Biochemist: Which surface of the target, a UspA domain-containing protein from Wenyingzhuangia, does this nanobody cover?

Target: MNKILVPTDFSIESLSLLIGALENENNSVDIVLVYGMSLPTSITELLFFSKQKCLEELQNIEFLNALSDVKEVYKDKINSITSDFFHGFNKNAFQNYLQGHGINKAYIPDDGKSILSNKRKGFDLISFIKKSDTDICEIRYPNGENLKLVGFNMLIAN

Starting nanobody: QVQLQESGGGLVQAGGSLRLSCAASGSIFRDNVMGWYRQAPGKQRELLASIIIDGRTYYADSVKDRFTISRDNAKNTVYLQINSLKPEDTAVYYCNSDPGYDSDSDDEYWGQGTQVTVSS

Structure prediction before any mutation:
């Protein structure tokens, strides 16, 4: 079972990369949606840090509905899909992350466009992926018109 | 030769603690990701923790509840506090300076290492 990394900022627009990855895969896969996120420096904020709470704040209802639509359309290609964060600063931290999660392939847009929207405070994983030892698949990132259609389950078979 | 110098290793009983120190040159200390690694006999070197100039940290899952990285800017020094030591923590511990993914530089530096030995 291949395990693939798809970078995300948890916007509906970022799901176009997931859709491109699923279209490219021939077999059922495990998927990790990964957001680059720095841990807070304050001891108080670190004590109250919760992955689940951060995910709930980042994944609004519009994103969750769009993701649910993607899961239904591609259910035969999805063995599992999980959301996660990467907190490291360098190549060695990212390689440790990939190895520790058994990730053997990563997807990025073919035009080098950042996944990260202006309203998100995370960091972009594209440069980490490009400099890693993992297999990299570059996928054409569809325009905004197509993203809206996908987000409201307007994916038309054929 | 010596751009990073580790100290503070030694022999300690299980359950004990050590504080490792790494002294660095000013430019390396300020500009780079400072980190601690270890290598046990017959194993690959593994990243333990990192810290950057604004105080943000990274910890490997294997050590995050027991190890604490910190920095002293006045002394250009990075510390690794190692608590609740186990025999499995026996290794050579290395200080590292790494420009990270944000830099155009490829200049990476390693210390000579300091031995930590944990007895049962």
């Amino acid at each position: 079972m291949n395990k693939i990394l798809v970078p995300t900022d948890f916007s509906i627009e970022s799901l176009s990369l997931l859709i491109g990855a699923l279209e490219n895969e021939n077999n059922s896969v495990d998927i990790v949606l990964v957001y680059g996120m720095s841990l807070p420096t304050s001891i108080t904020e670190l004590l109250f840090f919760s992955k689940q709470k951060c995910l709930e704040e980042l994944q609004n209802i519009e994103f969750l509905n769009a993701l649910s639509d993607v899961k239904e359309v591609y259910k035969d290609k999805i063995n599992s899909i999980t959301s996660d964060f990467f907190h490291g600063f360098n190549k060695n931290a990212f390689q440790n992350y990939l190895q520790g999660h058994g990730i053997n392939k990563a997807y990025i847009p073919d035009d080098g466009k950042s996944i990260l929207s202006n309203k998100r405070k995370g960091f972009d994983l594209i440069s980490f992926i490009k400099k890693s030892d993992t297999d990299i698949c570059e996928i054409r990132y569809p325009n905004g018109e197509n993203l809206k259609l996908v987000g409201f389950n307007m994916l038309i078979a054929n | 030769q010596v751009q990073l110098q580790e100290s503070g290793g030694g022999l300690v009983q299980a359950g004990g603690s050590l504080r490792l120190s790494c002294a660095a040159s000013g430019s390396i200390f300020r500009d780079n990701v400072m980190g601690w690694y270890r290598q046990a006999p017959g194993k690959q070197r593994e990243l333990l923790a990192s810290i950057i100039i604004d105080g943000r940290t990274y910890y490997a899952d294997s050590v995050k509840d027991r190890f604490t990285i910190s920095r002293d800017n006045a002394k250009n020094t990075v510390y690794l506090q190692i608590n609740s030591l186990k025999p499995e923590d026996t290794a050579v511990y290395y200080c590292n300076s790494d420009p990270g993914y944000d830099s155009d530089s490829d200049d990476e530096y390693w210390g000579q290492g300091t031995q930590v030995t944990v007895s049962s």

Structural biologist: It covers the loop carrying target F89 and N90, the adjoining helix from K91 to A93, a helical patch at S127, F128 and K131, and an edge near S38. Numbering is sequential along each chain, without an antibody scheme. All structures and outcomes here are computed, not measured.

Biochemist: The first candidate changes binder Y to Q at position 58. Is that likely to harm binding?

Structural biologist: Yes, it is likely harmful. Y58, in CDR2, lies against target G88, F89 and A93, and glutamine probably cannot replace that broad aromatic face. No reliable pose emerges, so the start remains the working design.

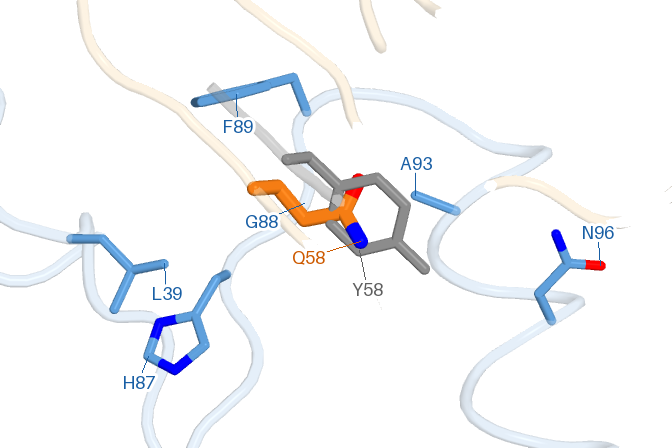
Y to Q at position 58 near target G88, F89 and A93, with the old side chain gray, the new one orange and target residues blue. These views use one predicted model apiece and draw its polar contacts as dashes; the description keeps to bonds found in a majority of the models.

Biochemist: Does E to D at position 108 give a tighter hold?

Structural biologist: Seemingly not; the predicted grip stays similar. This CDR3 glutamate only grazes target N92, and the shorter aspartate makes no lasting contact, so little is at stake. E108 stays.

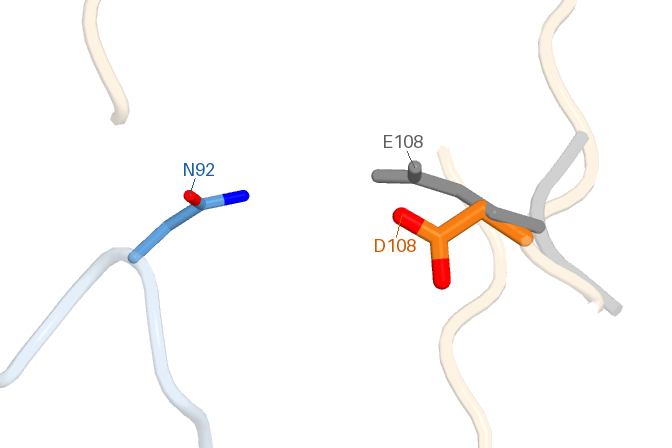
E to D at position 108 beside target N92.

Biochemist: Are I to L at position 52 and G to D at position 100 together a predicted improvement?

Structural biologist: No, a step backward. Binder I52 rests on target F89, while G100 in CDR3 brushes F89 and N90. The variant's placement is uncertain, and either the reshaped side chain or the added charge could be responsible. Neither is kept.

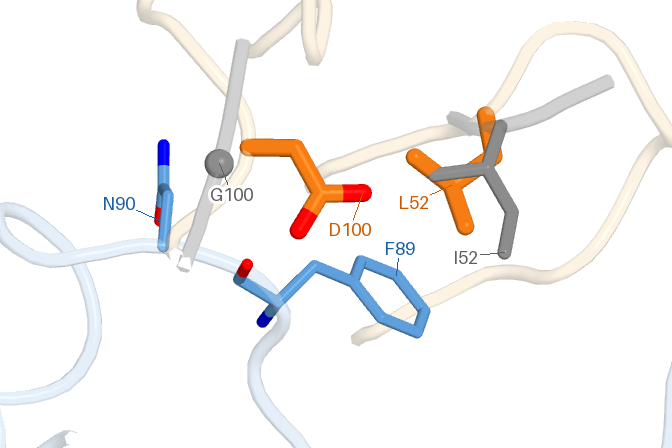
I to L at position 52 and G to D at position 100 near target F89 and N90.

Biochemist: Is S to K at position 50 likely to hurt binding?

Structural biologist: Yes, the predicted harm is large. The small CDR2 serine sits against target F89, where a long, charged lysine probably finds no room. The variant has no convincing pose, and serine stays.

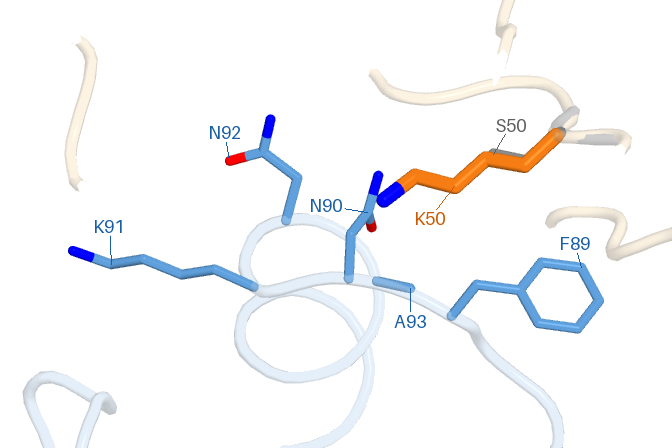
S to K at position 50, laid onto the earlier design's pose, with target F89 through A93.

Biochemist: Does Y to P at position 58 hold the target more tightly?

Structural biologist: Seemingly not; the predicted grip loosens greatly, with no dependable pose. Proline removes the aromatic ring that meets target F89 and A93, and may also distort the binder's strand. It is dropped.

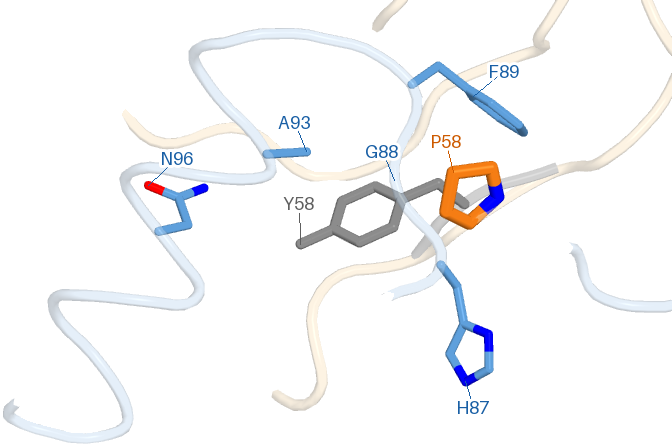
Y to P at position 58, laid onto the earlier design's pose, near target G88, F89 and A93.

Biochemist: Are Y to V at position 59 and Y to I at position 101 predicted to improve on the working design?

Structural biologist: Yes, an improvement, and both are carried forward. Neither residue at binder position 59 makes steady contact. I101, in CDR3, keeps tyrosine's contacts with target N90, K91, S127, F128 and K131, and adds a backbone hydrogen bond to K131. Binder D102 also gains a hydrogen bond to target S127. The compact isoleucine may seat the loop better, though the mutations are not separated.

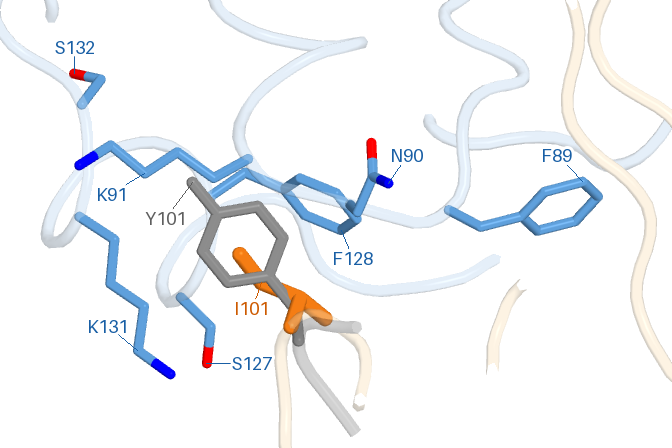
Y to I at position 101 among target N90, K91, S127, F128 and K131.

Biochemist: On this new background, is Y to Q at position 58 likely to be harmful?

Structural biologist: Yes, likely harmful. Glutamine keeps contact with target H87 and G88 but loses F89 and A93, and binder L47 leaves target N92. New contacts from binder V33 to target N90 and binder E108 to target N92 apparently cannot compensate. Y58 stays.

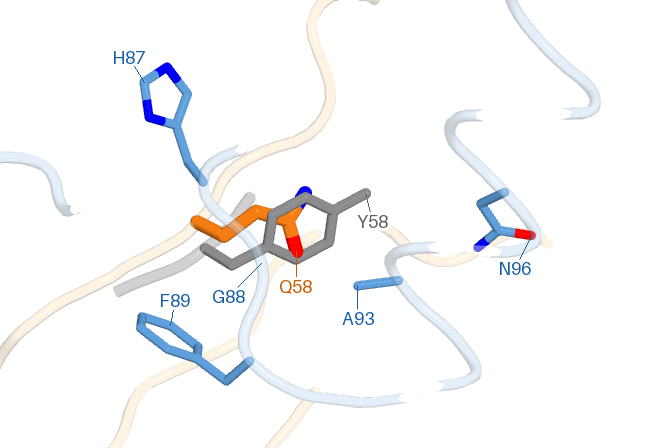
Y to Q at position 58 near target H87, G88, F89 and A93.

Biochemist: Do S to I at position 50, T to I at position 57 and D to T at position 102 tighten the hold?

Structural biologist: Seemingly not; the predicted grip is far looser, and the pose is unresolved. Binder T57 only skims target L39, H87 and F89. Isoleucine at 50 may crowd F89, and replacing D102 may cost its bond to target S127. The causes cannot be untangled, and all three are dropped.

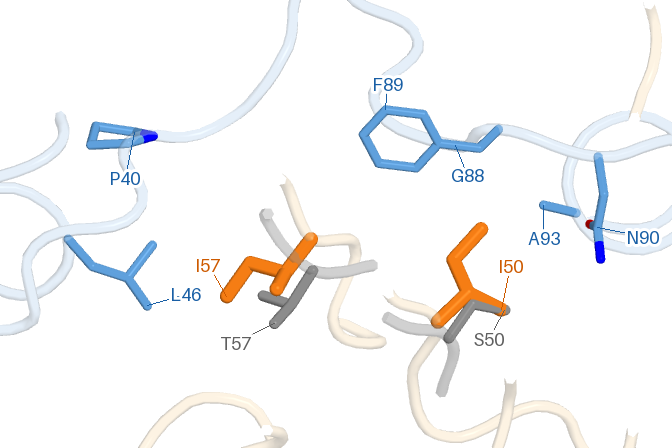
S to I at position 50 and T to I at position 57 near target L46, G88 and F89.

Biochemist: Are S to R at position 50 and D to R at position 98 a predicted improvement?

Structural biologist: No, a large step backward, without a trustworthy pose. Arginine again puts bulk beside target F89. In CDR3, it replaces a short acid that hydrogen-bonds to target N90 with a long base, close to target K91. Either could be disruptive, and neither is kept.

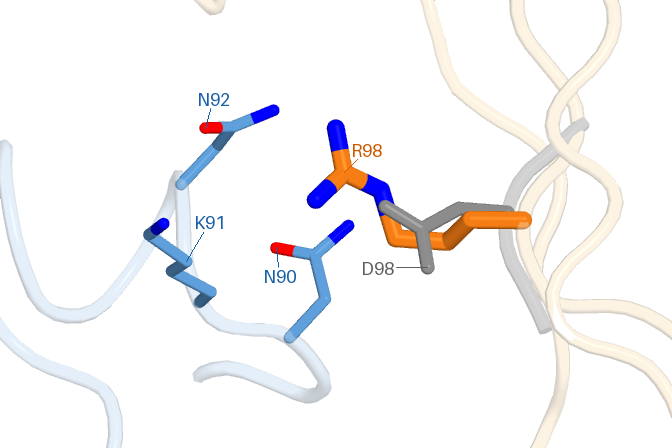
D to R at position 98, laid onto the earlier design's pose, with target N90, K91 and N92.

Biochemist: Are G to S at position 55, I to F at position 101 and S to A at position 103 likely to harm binding?

Structural biologist: Yes, likely harmful, so all are set aside. Binder position 55 grazes target T41 either way, and A103 loses a faint contact with target K131. F101 still meets F128 and makes backbone bonds with F89 and K131, but gives up close contact with N90, K91 and S127. Binder D102 loses its bond too. The ring may fit poorly, though it is not tested alone.

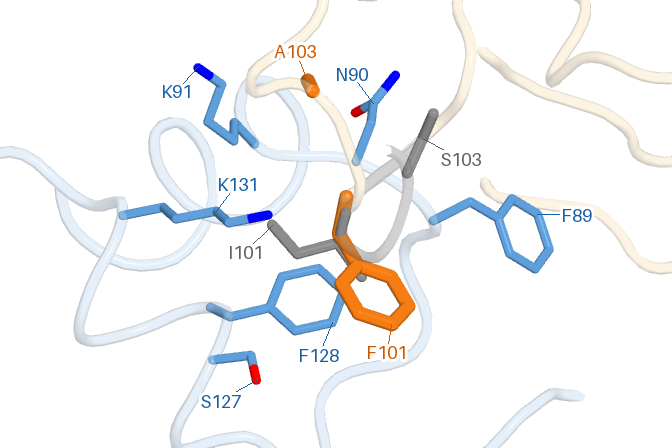
I to F at position 101 and S to A at position 103 near target N90, F128 and K131.

Biochemist: Does T to I at position 57, by itself, give a tighter hold?

Structural biologist: Seemingly yes; the predicted grip tightens, and I57 joins the working design. It keeps threonine's light contacts with target L39, H87 and F89 and also reaches L46. A nonpolar side chain plausibly suits those leucines, although such faint contacts explain little. The earlier triple's loss now points toward position 50 or 102.

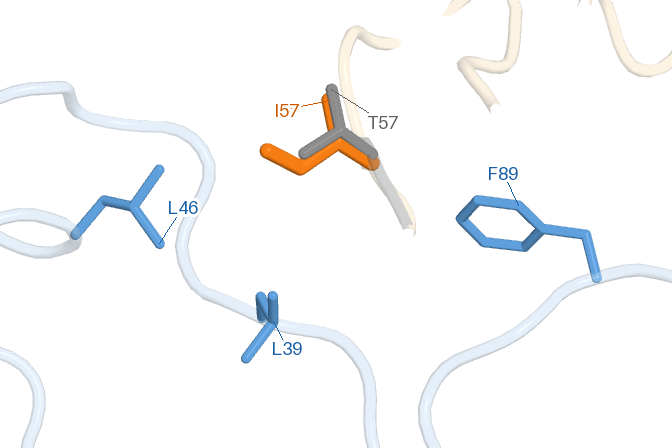
T to I at position 57 near target L39, L46 and F89.

Biochemist: With I57 present, is Y to Q at position 58 a predicted improvement?

Structural biologist: No, a step backward again. Glutamine loses target F89 and A93, while binder S50 and R56 lose F89 and S38, respectively. Gains at target N90, N92 and N96 seem insufficient. Tyrosine stays, and may help hold its CDR2 neighbors against the target.

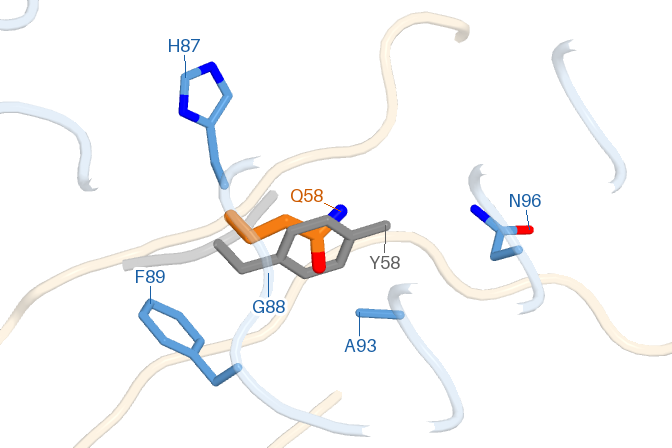
Y to Q at position 58 beside target H87, F89, A93 and N96.

Biochemist: Is I to L at position 101 likely to hurt binding?

Structural biologist: Yes, the predicted loss is large. Leucine keeps target S127, F128 and K131 but loses N90, K91 and the backbone-to-backbone hydrogen bond that I101 now makes with F89. Binder D102 also releases target S127. These side chains are isomers, so branching near the backbone probably helps isoleucine span both patches. I101 stays.

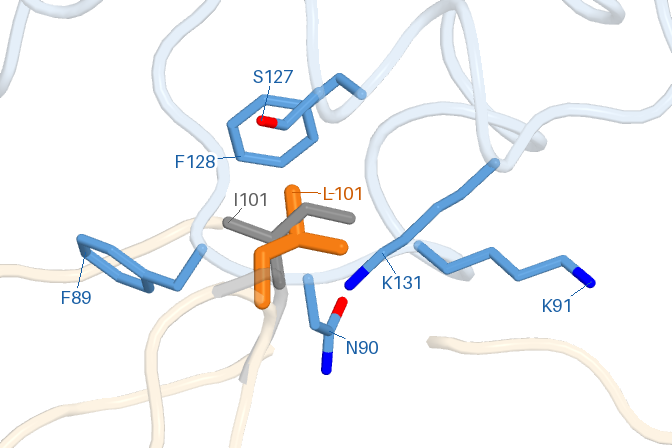
I to L at position 101 among target F89, N90, K91, S127, F128 and K131.

Biochemist: Do I to F at position 52 and I to M at position 57 tighten the hold?

Structural biologist: Seemingly not; the predicted grip loosens sharply, leaving no credible pose. Phenylalanine may be too bulky against target F89, and flexible methionine may sit less well near L39 and L46. Their effects cannot be separated, and both are dropped.

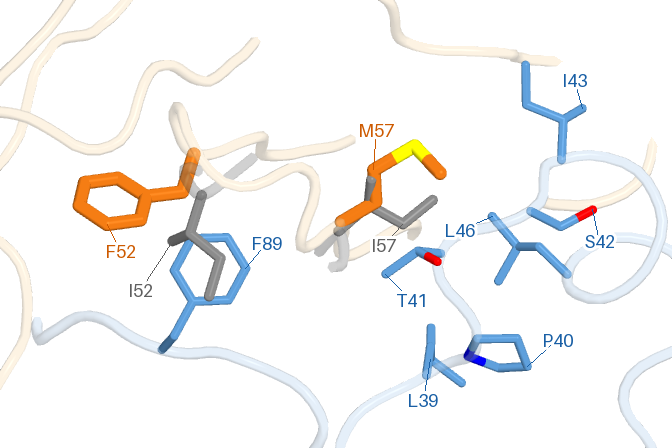
I to F at position 52 and I to M at position 57 near target L39, L46 and F89.

Biochemist: Are I to A at position 52, G to D at position 100 and E to D at position 108 a predicted improvement?

Structural biologist: Yes, an improvement, and all are kept. Binder A52 still touches target F89, D100 brushes F89 and N90 as glycine did, and D108 hydrogen-bonds to N92. Binder V33 gains target N90, while framework Y37 and R45 engage N96. In exchange, Y37 loses its bond to N92, L47 leaves that residue, and R56 loses its bond to target S38. The smaller alanine may let the binder resettle, but no single mutation can be credited.

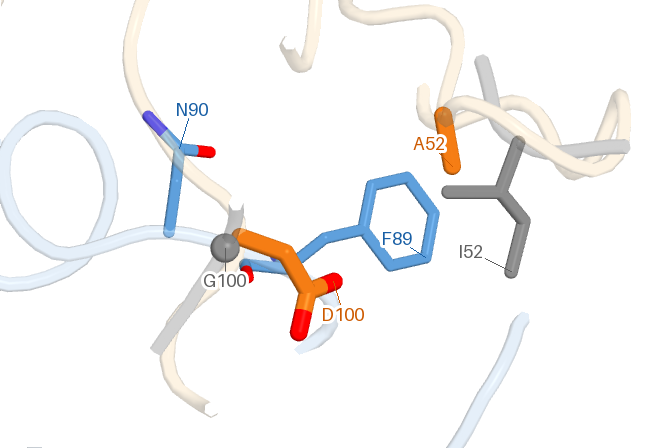
I to A at position 52 and G to D at position 100 near target F89 and N90.

Biochemist: Are R to S at position 30, D to G at position 100 and I to Y at position 101 likely to be harmful?

Structural biologist: Yes, likely very harmful, with no reliable pose. R30, in CDR1, has no steady contact and D100 only light ones. Losing I101's fit between target N90 and F128 is therefore a plausible cause, though unproven. None is kept.

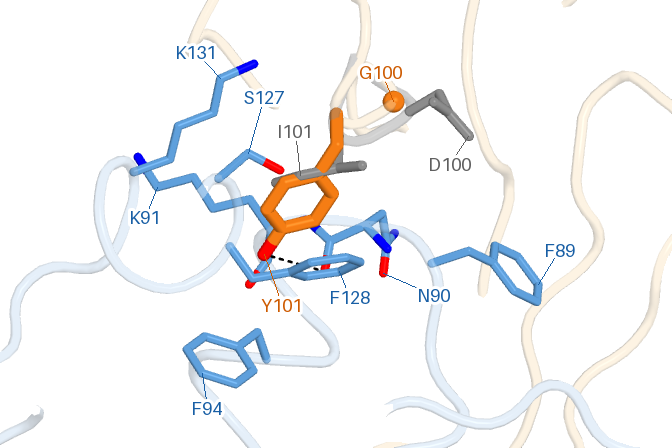
D to G at position 100 and I to Y at position 101 near target F89, N90, F128 and K131.

Biochemist: Which design is best overall?

Structural biologist: The one carrying A52, I57, V59, D100, I101 and D108. It is predicted to bind far better than the start, with a confidently modelled interface.

Final nanobody: QVQLQESGGGLVQAGGSLRLSCAASGSIFRDNVMGWYRQAPGKQRELLASIAIDGRIYVADSVKDRFTISRDNAKNTVYLQINSLKPEDTAVYYCNSDPDIDSDSDDDYWGQGTQVTVSS

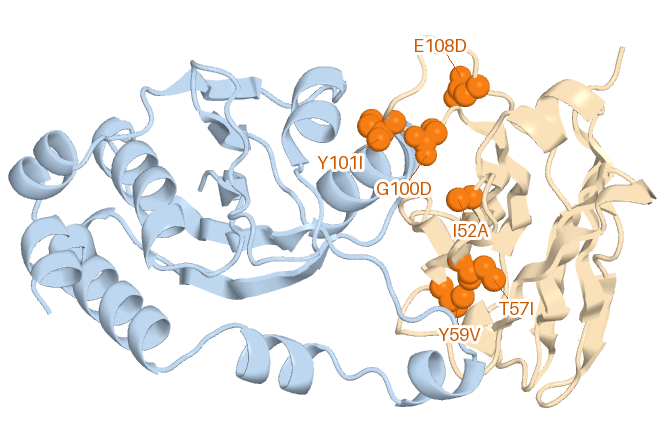
The whole final complex, with the target pale blue, the binder pale orange and side chains that differ from the start as orange spheres.

Biochemist: What does this target want from a binder?

Structural biologist: The predictions favor surrounding target F89 with binder V33, R56, an aromatic Y58 and small residues at 50 and 52, with nonpolar I57 and V59 toward target L46. They favor isoleucine at 101, bridging target N90 and K91 to the F128 helix. Short acids at binder positions 98 and 108 hydrogen-bond to the target's N90 and N92 patch, while framework Y37, R45 and L47 meet target N96.

They disfavor glutamine or proline at 58, lysine at 50 and leucine at 101. Other bulky residues at 50 or 52, arginine at 98 and aromatics at 101 also look unfavorable, though that evidence comes only from combined mutations.